Designing a minibinder for a Microbulbifer pili assembly chaperone domain

Target sequence: MMRNMSGLFTGLLLFTLFVQSAQAFTLDPTVTVLRLPADITGQTLVLRNPRNVDLPVVFEIFERQINEDGSEVTTPADDNFVIFPPQAVVPAGKTQALRIQWVGGALAESRSFTLYAKELPLSLSGVPESGVQTILRIGASIHVTSEGFVSKPELASYRPVRDGVIVSIRNSGNEFIYIDMLRLKFGRDEVGQLDLANAAGRTLITPGATRTFKVGGVQGAPQLISEN

Starting binder sequence: MTAQEFVEEAFDIIKEEIEKFLKYVEKIAEKDKDAIVEFTMRISKKDKKSDASYENTLTVTIDGKKLEKNKKEVLKFLEEYEENK

In silico complex, binder last:
């Protein structure tokens, strides 16, 4: 009778569900910059498994295209990199080092990517699909750039609103920049790295892109203060 | 926000939505015992502070012929997941 065999089989699947832990894993650092040619051999990231069970993962990489409002479109980019190892089983409580190396050729401008560590499900050996499954995926930012590339952030437009100013910044340079590395002046008020981190965070502006964000608690026309 | 904080916040949302989903499945199974109902929820966040990306994907499948068994499996998952975070 299939119910009797299903009962034993279901018991095994429930045990498998115990190993799909709610604990996160981490991938560090969260931002890596490969500056060519110095970084032609790549850089190392570390995946840490704090769980009390083994963590099987696969590494995937996607190129980032970021719209003005901050939404992203991503496309697969594994062919532009060597990732070693390409997958791993990280033992309980241990770490896994991984190397990422650019092999995508010459750059005209910096390019930005997300490297994911994606949890693999433990359902193996043709066991029927479990009734409940979670898959966690943790992504770090990877930038590939070149010696001599520079960002050129420029104020594109602004619009006063009831409780602040909506600001648009364009990067006409050939290297990425994070907005919290900038300083804005609104009349006598200066909004620096800490305040921009609170307002906009690490908002990425890729070459040729424009990003729009709100700065609260300020009035008047913004001035971008250039820092080198 | 850390990856762990993300998982904990995502679980609160997941738990609430699964409980709603189970009530919905009971109504469908009353009308069609052959129904197979799948619920998928994807919660994604880009962390402003670190530019890290977090994604948690939940899939729940209920077979109307195994309704009580599948419901018990889902409820047990929620209990154990909460205990292990």
């Amino acid at each position: 009778m299939m119910r009797n065999m299903s009962g034993l089989f279901t018991g095994l699947l429930l045990f498998t569900l115990f190993v799909q832990s709610a604990q996160a894993f981490t991938l560090d650092p969260t931002v890596t910059v490969l500056r060519l040619p110095a970084d032609i051999t790549g850089q190392t990231l570390v995946l840490r498994n704090p769980r009390n069970v083994d963590l099987p993962v696969v590494f995937e990489i996607f190129e980032r295209q970021i719209n003005e409002d901050g939404s992203e479109v991503t496309t697969p980019a594994d062919d532009n990199f060597v990732i070693f190892p390409p997958q791993a089983v990280v033992p309980a409580g241990k770490t896994q080092a991984l190397r990422i190396q650019w092999v995508g050729g010459a750059l005209a401008e910096s390019r930005s990517f997300t490297l994911y560590a994606k949890e693999l499900p433990l359902s193996l050996s043709g066991v029927p699909e479990s009734g409940v499954q979670t898959i966690l995926r943790i992504g770090a930012s990877i930038h590939v750039t070149s010696e001599g590339f520079v960002s050129k952030p420029e104020l594109a437009s602004y619009r006063p609103v009831r409780d602040g100013v909506i600001v648009s910044i364009r990067n006409s340079g050939n290297e990425f920049i994070y907005i919290d590395m900038l300083r804005l002046k609104f009349g006598r008020d200066e909004v620096g790295q800490l305040d921009l981190a609170n307002a906009a965070g690490r908002t990425l502006i890729t070459p040729g892109a424009t990003r729009t964000f709100k700065v609260g608690g300020v009035q008047g026309a913004p001035q971008l203060i250039s820092e080198n | 926000m850390t990856a762990q904080e993300f998982v904990e916040e995502a679980f609160d949302i997941i738990k609430e939505e699964i409980e709603k989903f189970l009530k919905y499945v009971e109504k469908i199974a009353e009308k069609d015992k052959d129904a197979i109902v799948e619920f998928t929820m994807r919660i994604s966040k880009k962390d402003k502070k670190s530019d890290a990306s977090y994604e948690n994907t939940l899939t729940v499948t209920i077979d109307g012929k195994k309704l009580e068994k599948n419901k018990k499996e889902v409820l047990k998952f929620l209990e154990e997941y909460e205990e292990n975070k």

The target is a Microbulbifer protein containing a pili assembly chaperone N-terminal domain. The site centres on its strand from Gln133 to Ser141, which pairs backbone to backbone with the second strand of the 85-residue binder. At one end, the target's Thr30, Arg64, Tyr178 and Arg202 meet the binder near the loop leading into that strand. The binder's helices cover the target's Ala22, Ala24, Val132 and Leu136. All structures and binding effects described here come from computation, not from measurement.

Variant 1. Problem: What happens when the starting binder receives A3K in its first helix and K48D in the loop before its second strand? Solution: Predicted binding is greatly reduced, and the variant cannot be placed reliably on the target. Ala3 only grazes the target's Ala24, Phe25 and Ile138, while Lys48 shares a backbone hydrogen bond with the target's Arg202. One edit adds bulk and charge and the other reverses a charge, but their effects cannot be separated.

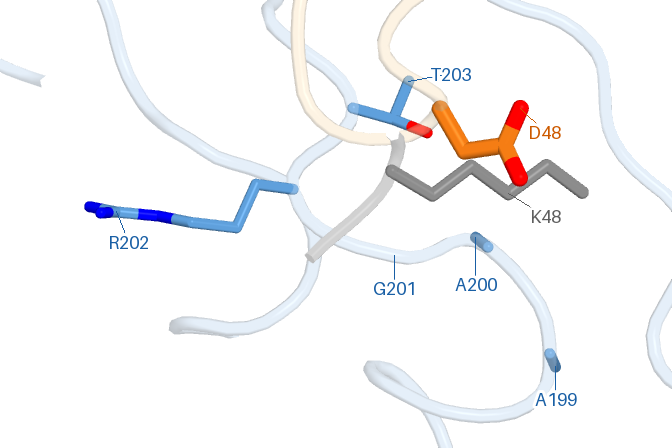
K48D near the target's Gly201 and Arg202, overlaid on the earlier pose, with the old side chain gray, the new one orange and target residues blue. Here and below, any dashes link polar atoms that lie close in one sampled model; the discussion ignores those that don't recur across predictions.

Variant 2. Problem: How does the charge reversal E80K, in the second helix, affect the design? Solution: Predicted binding is essentially unchanged. Neither glutamate nor lysine keeps a steady contact with the target, which probably explains why either charge is tolerated. The edit is not kept.

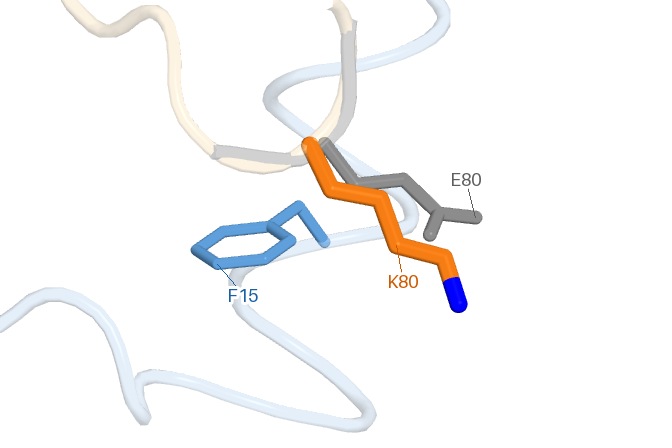
E80K and the target's Phe15, with the old binder overlaid on the new pose.

Variant 3. Problem: What comes of N84H, near the end of the second helix? Solution: The edit leaves predicted binding about where it was. Asn84 brushes the target's Ala22 and Gln23, whereas the histidine ring rests against the target's Phe15 and Val19. The binder's Gln4 also gains a hydrogen bond to the backbone of the target's Ala22. These peripheral contacts seem to add little, and Asn84 stays.

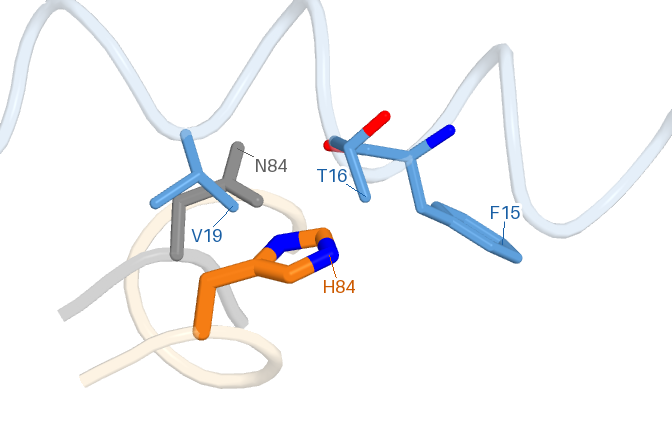
N84H beside the target's Phe15, Thr16 and Val19, with the old binder overlaid on the new pose.

Variant 4. Problem: Does T61N, at the far end of the second strand, make a difference? Solution: Predicted binding is practically unchanged. Both residues form a backbone hydrogen bond with the target's Gly131, an interaction that needs no particular side chain. Elsewhere, the binder's Val7 loses contact with the target's Ala24 at no apparent cost. Thr61 is retained.

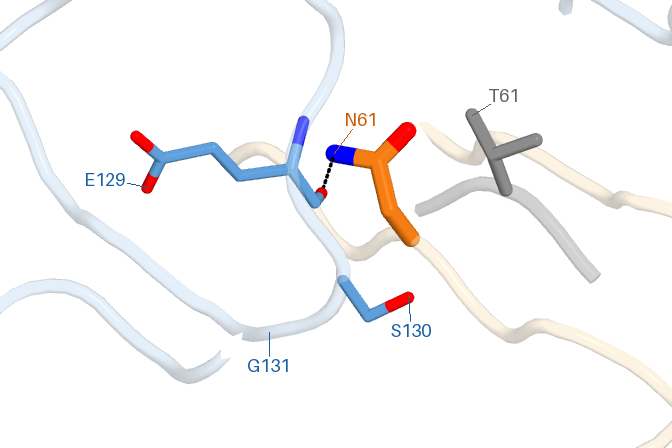
T61N beside the target's Glu129, Ser130 and Gly131.

Variant 5. Problem: How does the binder fare with N56L in the second strand and V74A in the second helix? Solution: Together they leave predicted binding roughly unchanged. Leu56 leans on the target's Leu136, which Asn56 only skims, but the smaller Ala74 gives up most of valine's contact with the target's Val132. The binder's Phe11 reaches the target's Ala22, while its Phe77 leaves the target's Thr134. Gains and losses may cancel, and neither edit is kept.

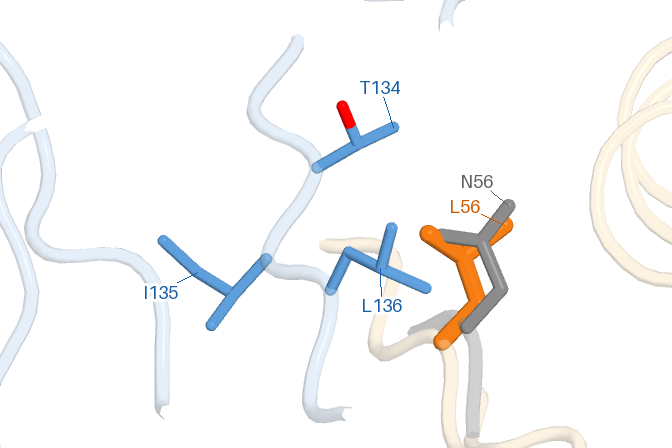
N56L beside the target's Thr134, Ile135 and Leu136.

Variant 6. Problem: What follows from pairing L58Y in the second strand with V74N in the second helix? Solution: Predicted binding is sharply reduced, with no dependable model of the complex. Beforehand, Leu58 lies against the target's Thr134 and Val74 against the target's Val132. A polar asparagine may be a poor cover for that nonpolar valine, although this pair alone cannot show which edit is responsible. Both are dropped.

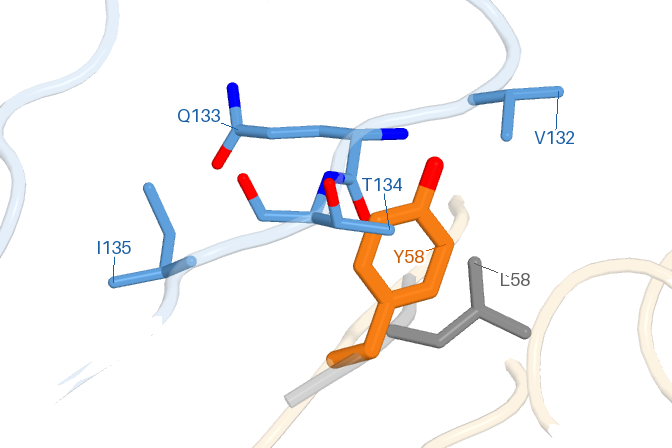
L58Y along the target's Val132 to Ile135, overlaid on the earlier pose.

Variant 7. Problem: What do S53T and E55P, both in the second strand, do to the design? Solution: They greatly reduce predicted binding, and no trustworthy pose emerges. Ser53 touches the target's Tyr116 and pairs with the backbone of its Gly139. Glu55 makes both backbone hydrogen bonding and a salt bridge with the target's Arg137. Proline has neither a charge nor a backbone NH, so it is the likelier cause, though the threonine is not tested alone.

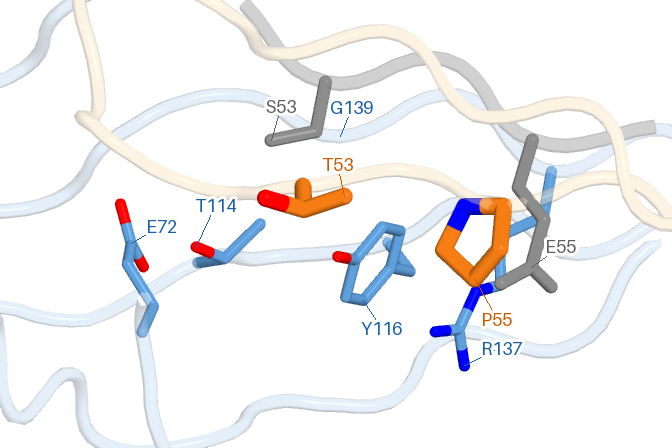
S53T and E55P near the target's Tyr116, Arg137 and Gly139, overlaid on the earlier pose.

Variant 8. Problem: What is the effect of D51A, at the start of the second strand? Solution: This single edit reduces predicted binding drastically and leaves the pose uncertain. Asp51 forms a salt bridge with the target's Arg64 and hydrogen bonds with its Ser141 and Tyr178. Alanine's methyl group can replace none of the side-chain bonds, suggesting that the carboxylate anchors this end of the strand. Asp51 stays.

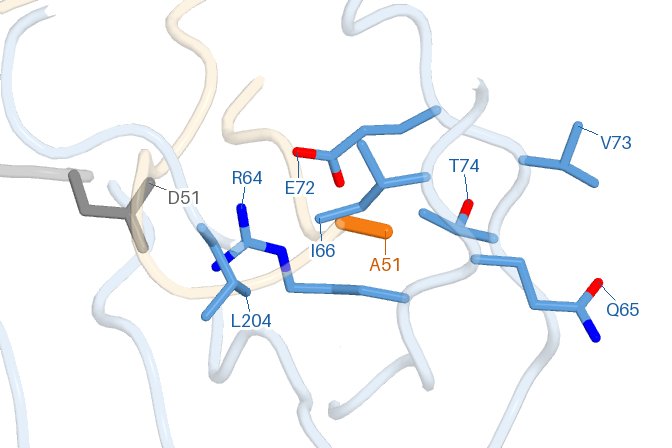
D51A near the target's Arg64, Glu72 and Leu204, overlaid on the earlier pose.

Variant 9. Problem: How do A3P in the first helix and S53E in the second strand work out together? Solution: Predicted binding is nearly unchanged. Pro3 sits against the target's Thr26 and Ile138, making firmer contact than alanine. Glu53 preserves the backbone pairing with the target's Gly139 and adds a hydrogen bond to its Tyr116 and a salt bridge to its Arg137. The contacts do not explain the lack of a gain, and the starting binder remains the best design so far.

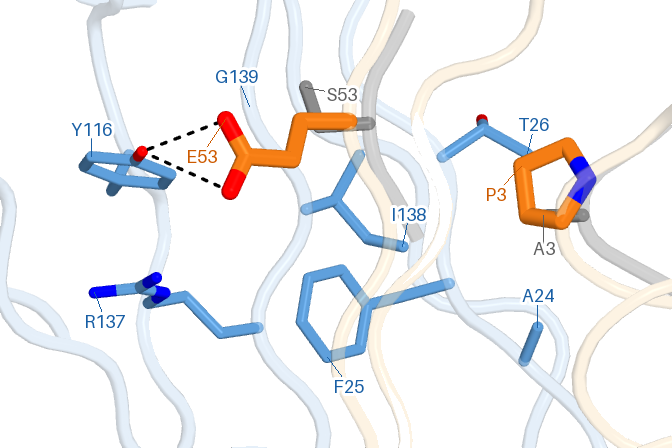
S53E and A3P with the target's Thr26, Tyr116, Arg137 and Ile138.

Variant 10. Problem: What results from F6N in the first helix plus S50R in the loop? Solution: Predicted binding is much reduced, and the binder's position becomes unreliable. Phe6 normally covers the target's Leu136, while Ser50 nestles against the target's Thr30 and hydrogen bonds to it through the backbone. Asparagine removes a large nonpolar surface, and arginine brings bulk and positive charge near the target's Arg202. Either could be harmful, and neither is kept.

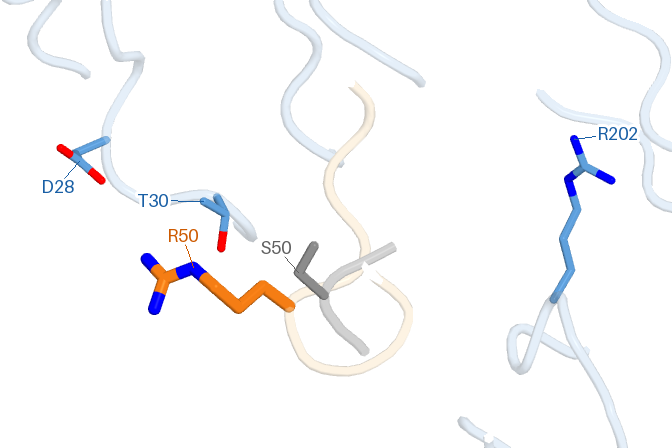
S50R near the target's Asp28, Thr30 and Arg202.

Variant 11. Problem: What happens when S53E and L58Y are combined in the second strand? Solution: Predicted binding is improved. Glu53 again adds a hydrogen bond to the target's Tyr116 and a salt bridge to its Arg137, both absent with serine. Tyr58 spans the target's Val132 and Thr134, where leucine covers just Thr134. The binder's Asn56 also settles against the target's Leu136, though Thr61 loses its backbone bond to the target's Gly131. The credit belongs to the pair, and both edits enter the best design so far. Since tyrosine is accommodated here, V74N becomes the stronger suspect in variant 6.

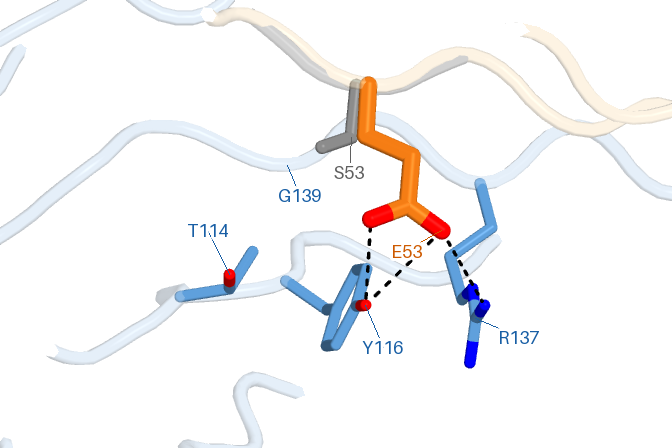
S53E with the target's Thr114, Tyr116, Arg137 and Gly139.

Variant 12. Problem: How does this updated design respond to S50D in the loop and E55L in the second strand? Solution: Predicted binding is severely reduced, and no convincing pose is found. Leucine cannot make Glu55's salt bridge with the target's Arg137, and aspartate puts a charge where Ser50 meets the target's Thr30. As in variant 7, losing Glu55 accompanies a large drop, but a second edit again clouds the cause. Both are discarded.

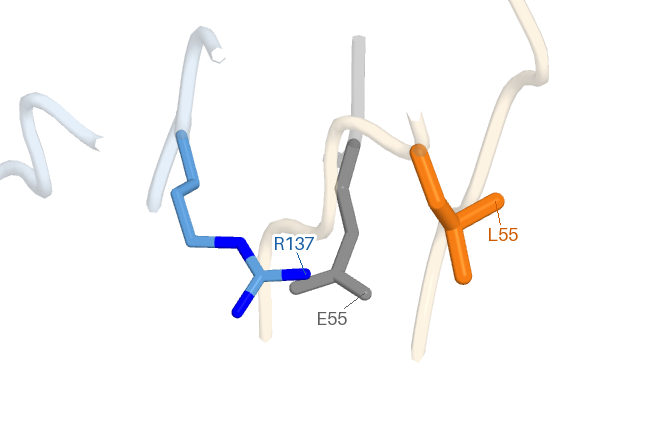
E55L beside the target's Arg137, overlaid on the earlier pose.

Variant 13. Problem: What is the outcome of A3Q in the first helix with E53L in the second strand? Solution: The pair strongly reduces predicted binding. Gln3 gains contact with the target's Thr26 and Ile138. Leu53 still touches the target's Tyr116 and pairs with its Gly139, but loses the hydrogen bond to Tyr116 and the salt bridge to Arg137. This polar spot probably suits glutamate better than leucine, though A3Q may share the blame. Ala3 and Glu53 stay.

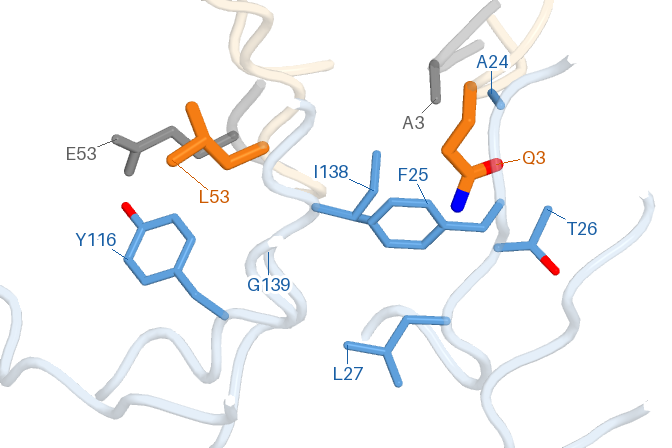
E53L and A3Q with the target's Thr26, Tyr116, Ile138 and Gly139.

Variant 14. Problem: How do the conservative edits F6L and Y81F, one in each helix, perform? Solution: Predicted binding is reduced by a large margin. Unlike Phe6, Leu6 has no steady contact with the target, leaving the target's Leu136 less covered. Phe81, lacking tyrosine's hydroxyl, keeps the target's Ala22 but loses its Ser21. Taken with variant 10, this hints that position 6 needs a large ring, though neither variant isolates it. Both edits are dropped.

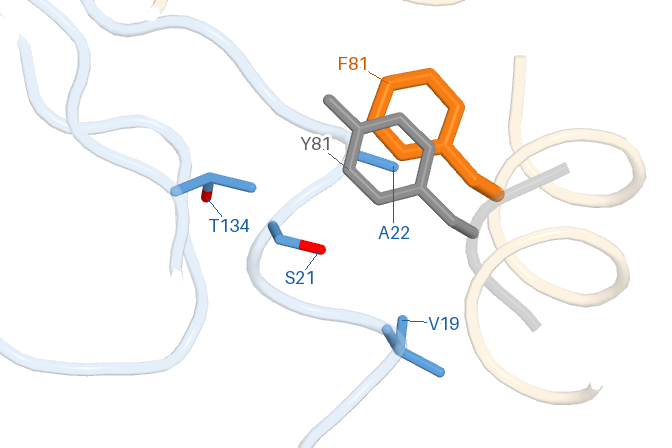
Y81F near the target's Val19, Ser21, Ala22 and Thr134.

Variant 15. Problem: What does N56L do alone in the best design so far? Solution: It reduces predicted binding substantially. Leucine touches the target's Leu136 just as asparagine now does, but the pose shifts. The binder's Glu53 loses its salt bridge to the target's Arg137, and its Gln4 and Val74 lose contacts with the target's Ala22 and Gly131, respectively. Leucine is tolerated in variant 5, alongside Ser53, Leu58 and Ala74, so its effect apparently depends on the surrounding residues. Asn56 stays.

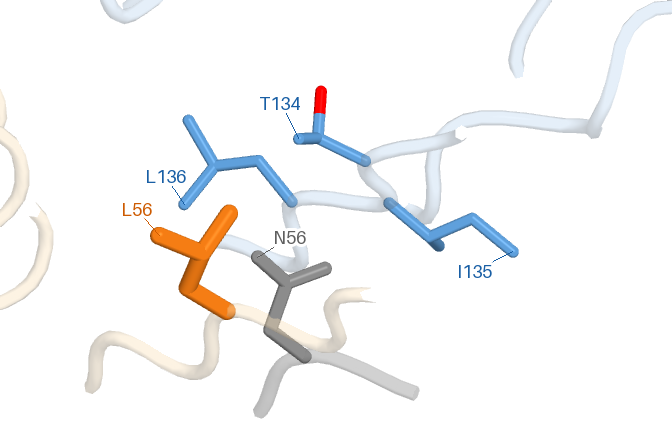
N56L alongside the target's Thr134, Ile135 and Leu136.

Variant 16. Problem: Does E8D, which shortens an acidic side chain in the first helix, matter? Solution: Predicted binding is improved. Neither residue steadily touches the target. The binder's Gln4 trades its hydrogen bond to the target's Ala22 for closer contact with its Ala24, and Tyr81 moves off the target's Ser21. A small adjustment of the helix is possible, but the contacts offer no clear explanation. E8D joins the best design so far.

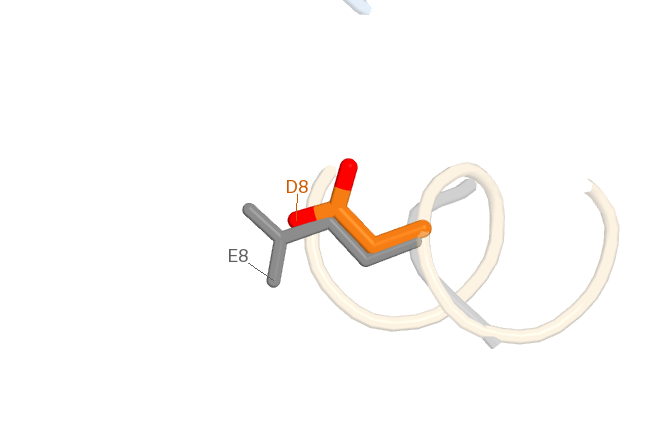
E8D, with no target residue close enough to be drawn.

Variant 17. Problem: What does E73H in the second helix bring? Solution: Predicted binding is effectively unchanged. Glu73 only skirts the target's loop from Glu129 to Gly131, whereas histidine hydrogen bonds to the backbone of Glu129 and rests on Ser130. The binder's Val74 also gains a backbone bond with that serine. Extra contacts with this loop seem to be worth little, and the edit is not kept.

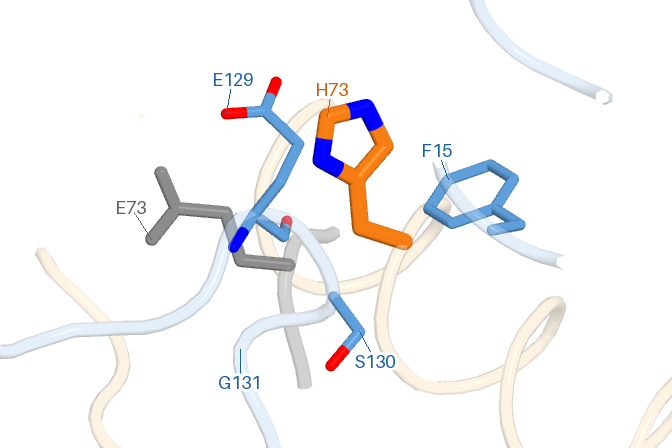
E73H with the target's Phe15, Glu129, Ser130 and Gly131.

Variant 18. Problem: How does the loop edit S50D fare by itself? Solution: Predicted binding is reduced. Aspartate keeps serine's contact and backbone hydrogen bond with the target's Thr30, yet the pose shifts, and the binder's Gln4 slips from the target's Ala24 back toward its Ala22. The local contacts do not account for the loss, so Ser50 stays without a clear reason for its advantage. The drop is smaller than in variant 12, suggesting that E55L contributes there.

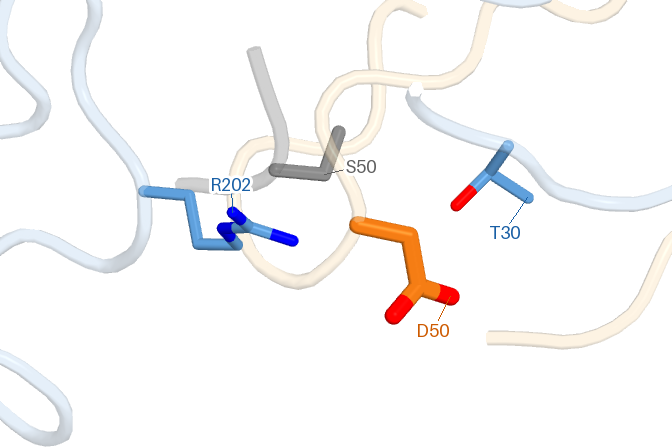
S50D beside the target's Thr30 and Arg202.

The best design overall is variant 16, carrying E8D, S53E and L58Y. Its interface is modelled with confidence, and its predicted binding is improved over the start.

Final binder sequence: MTAQEFVDEAFDIIKEEIEKFLKYVEKIAEKDKDAIVEFTMRISKKDKKSDAEYENTYTVTIDGKKLEKNKKEVLKFLEEYEENK

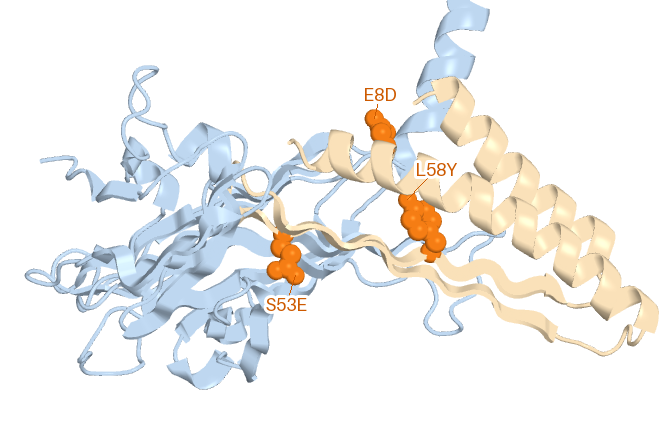
The whole final complex, with the target pale blue, the binder pale orange and side chains that differ from the start shown as orange spheres.

For this target, the predictions favor a binder strand that pairs along Gln133 to Gly139 and offers acidic side chains to the nearby arginines. The clearest case is the binder's Asp51, facing the target's Arg64, Ser141 and Tyr178. Glutamates at binder positions 53 and 55 appear to suit the target's Arg137, with Glu53 also bonding to its Tyr116. Alanine at 51, leucine at 53, and leucine or proline at 55 are best avoided.

The predictions also favor covering the target's Leu136, Thr134 and Val132 with the binder's Phe6, Tyr58 and Val74, respectively, although this evidence comes from paired edits. In the final setting they prefer Asn56, which hydrogen bonds to the backbone of the target's Leu136, over leucine, and a small, neutral Ser50 over a charged residue. Asp8 is favored for reasons that remain unclear. Binder positions 61, 73, 80 and 84 tolerate the edits tried, and extra contacts at these margins bring no predicted gain.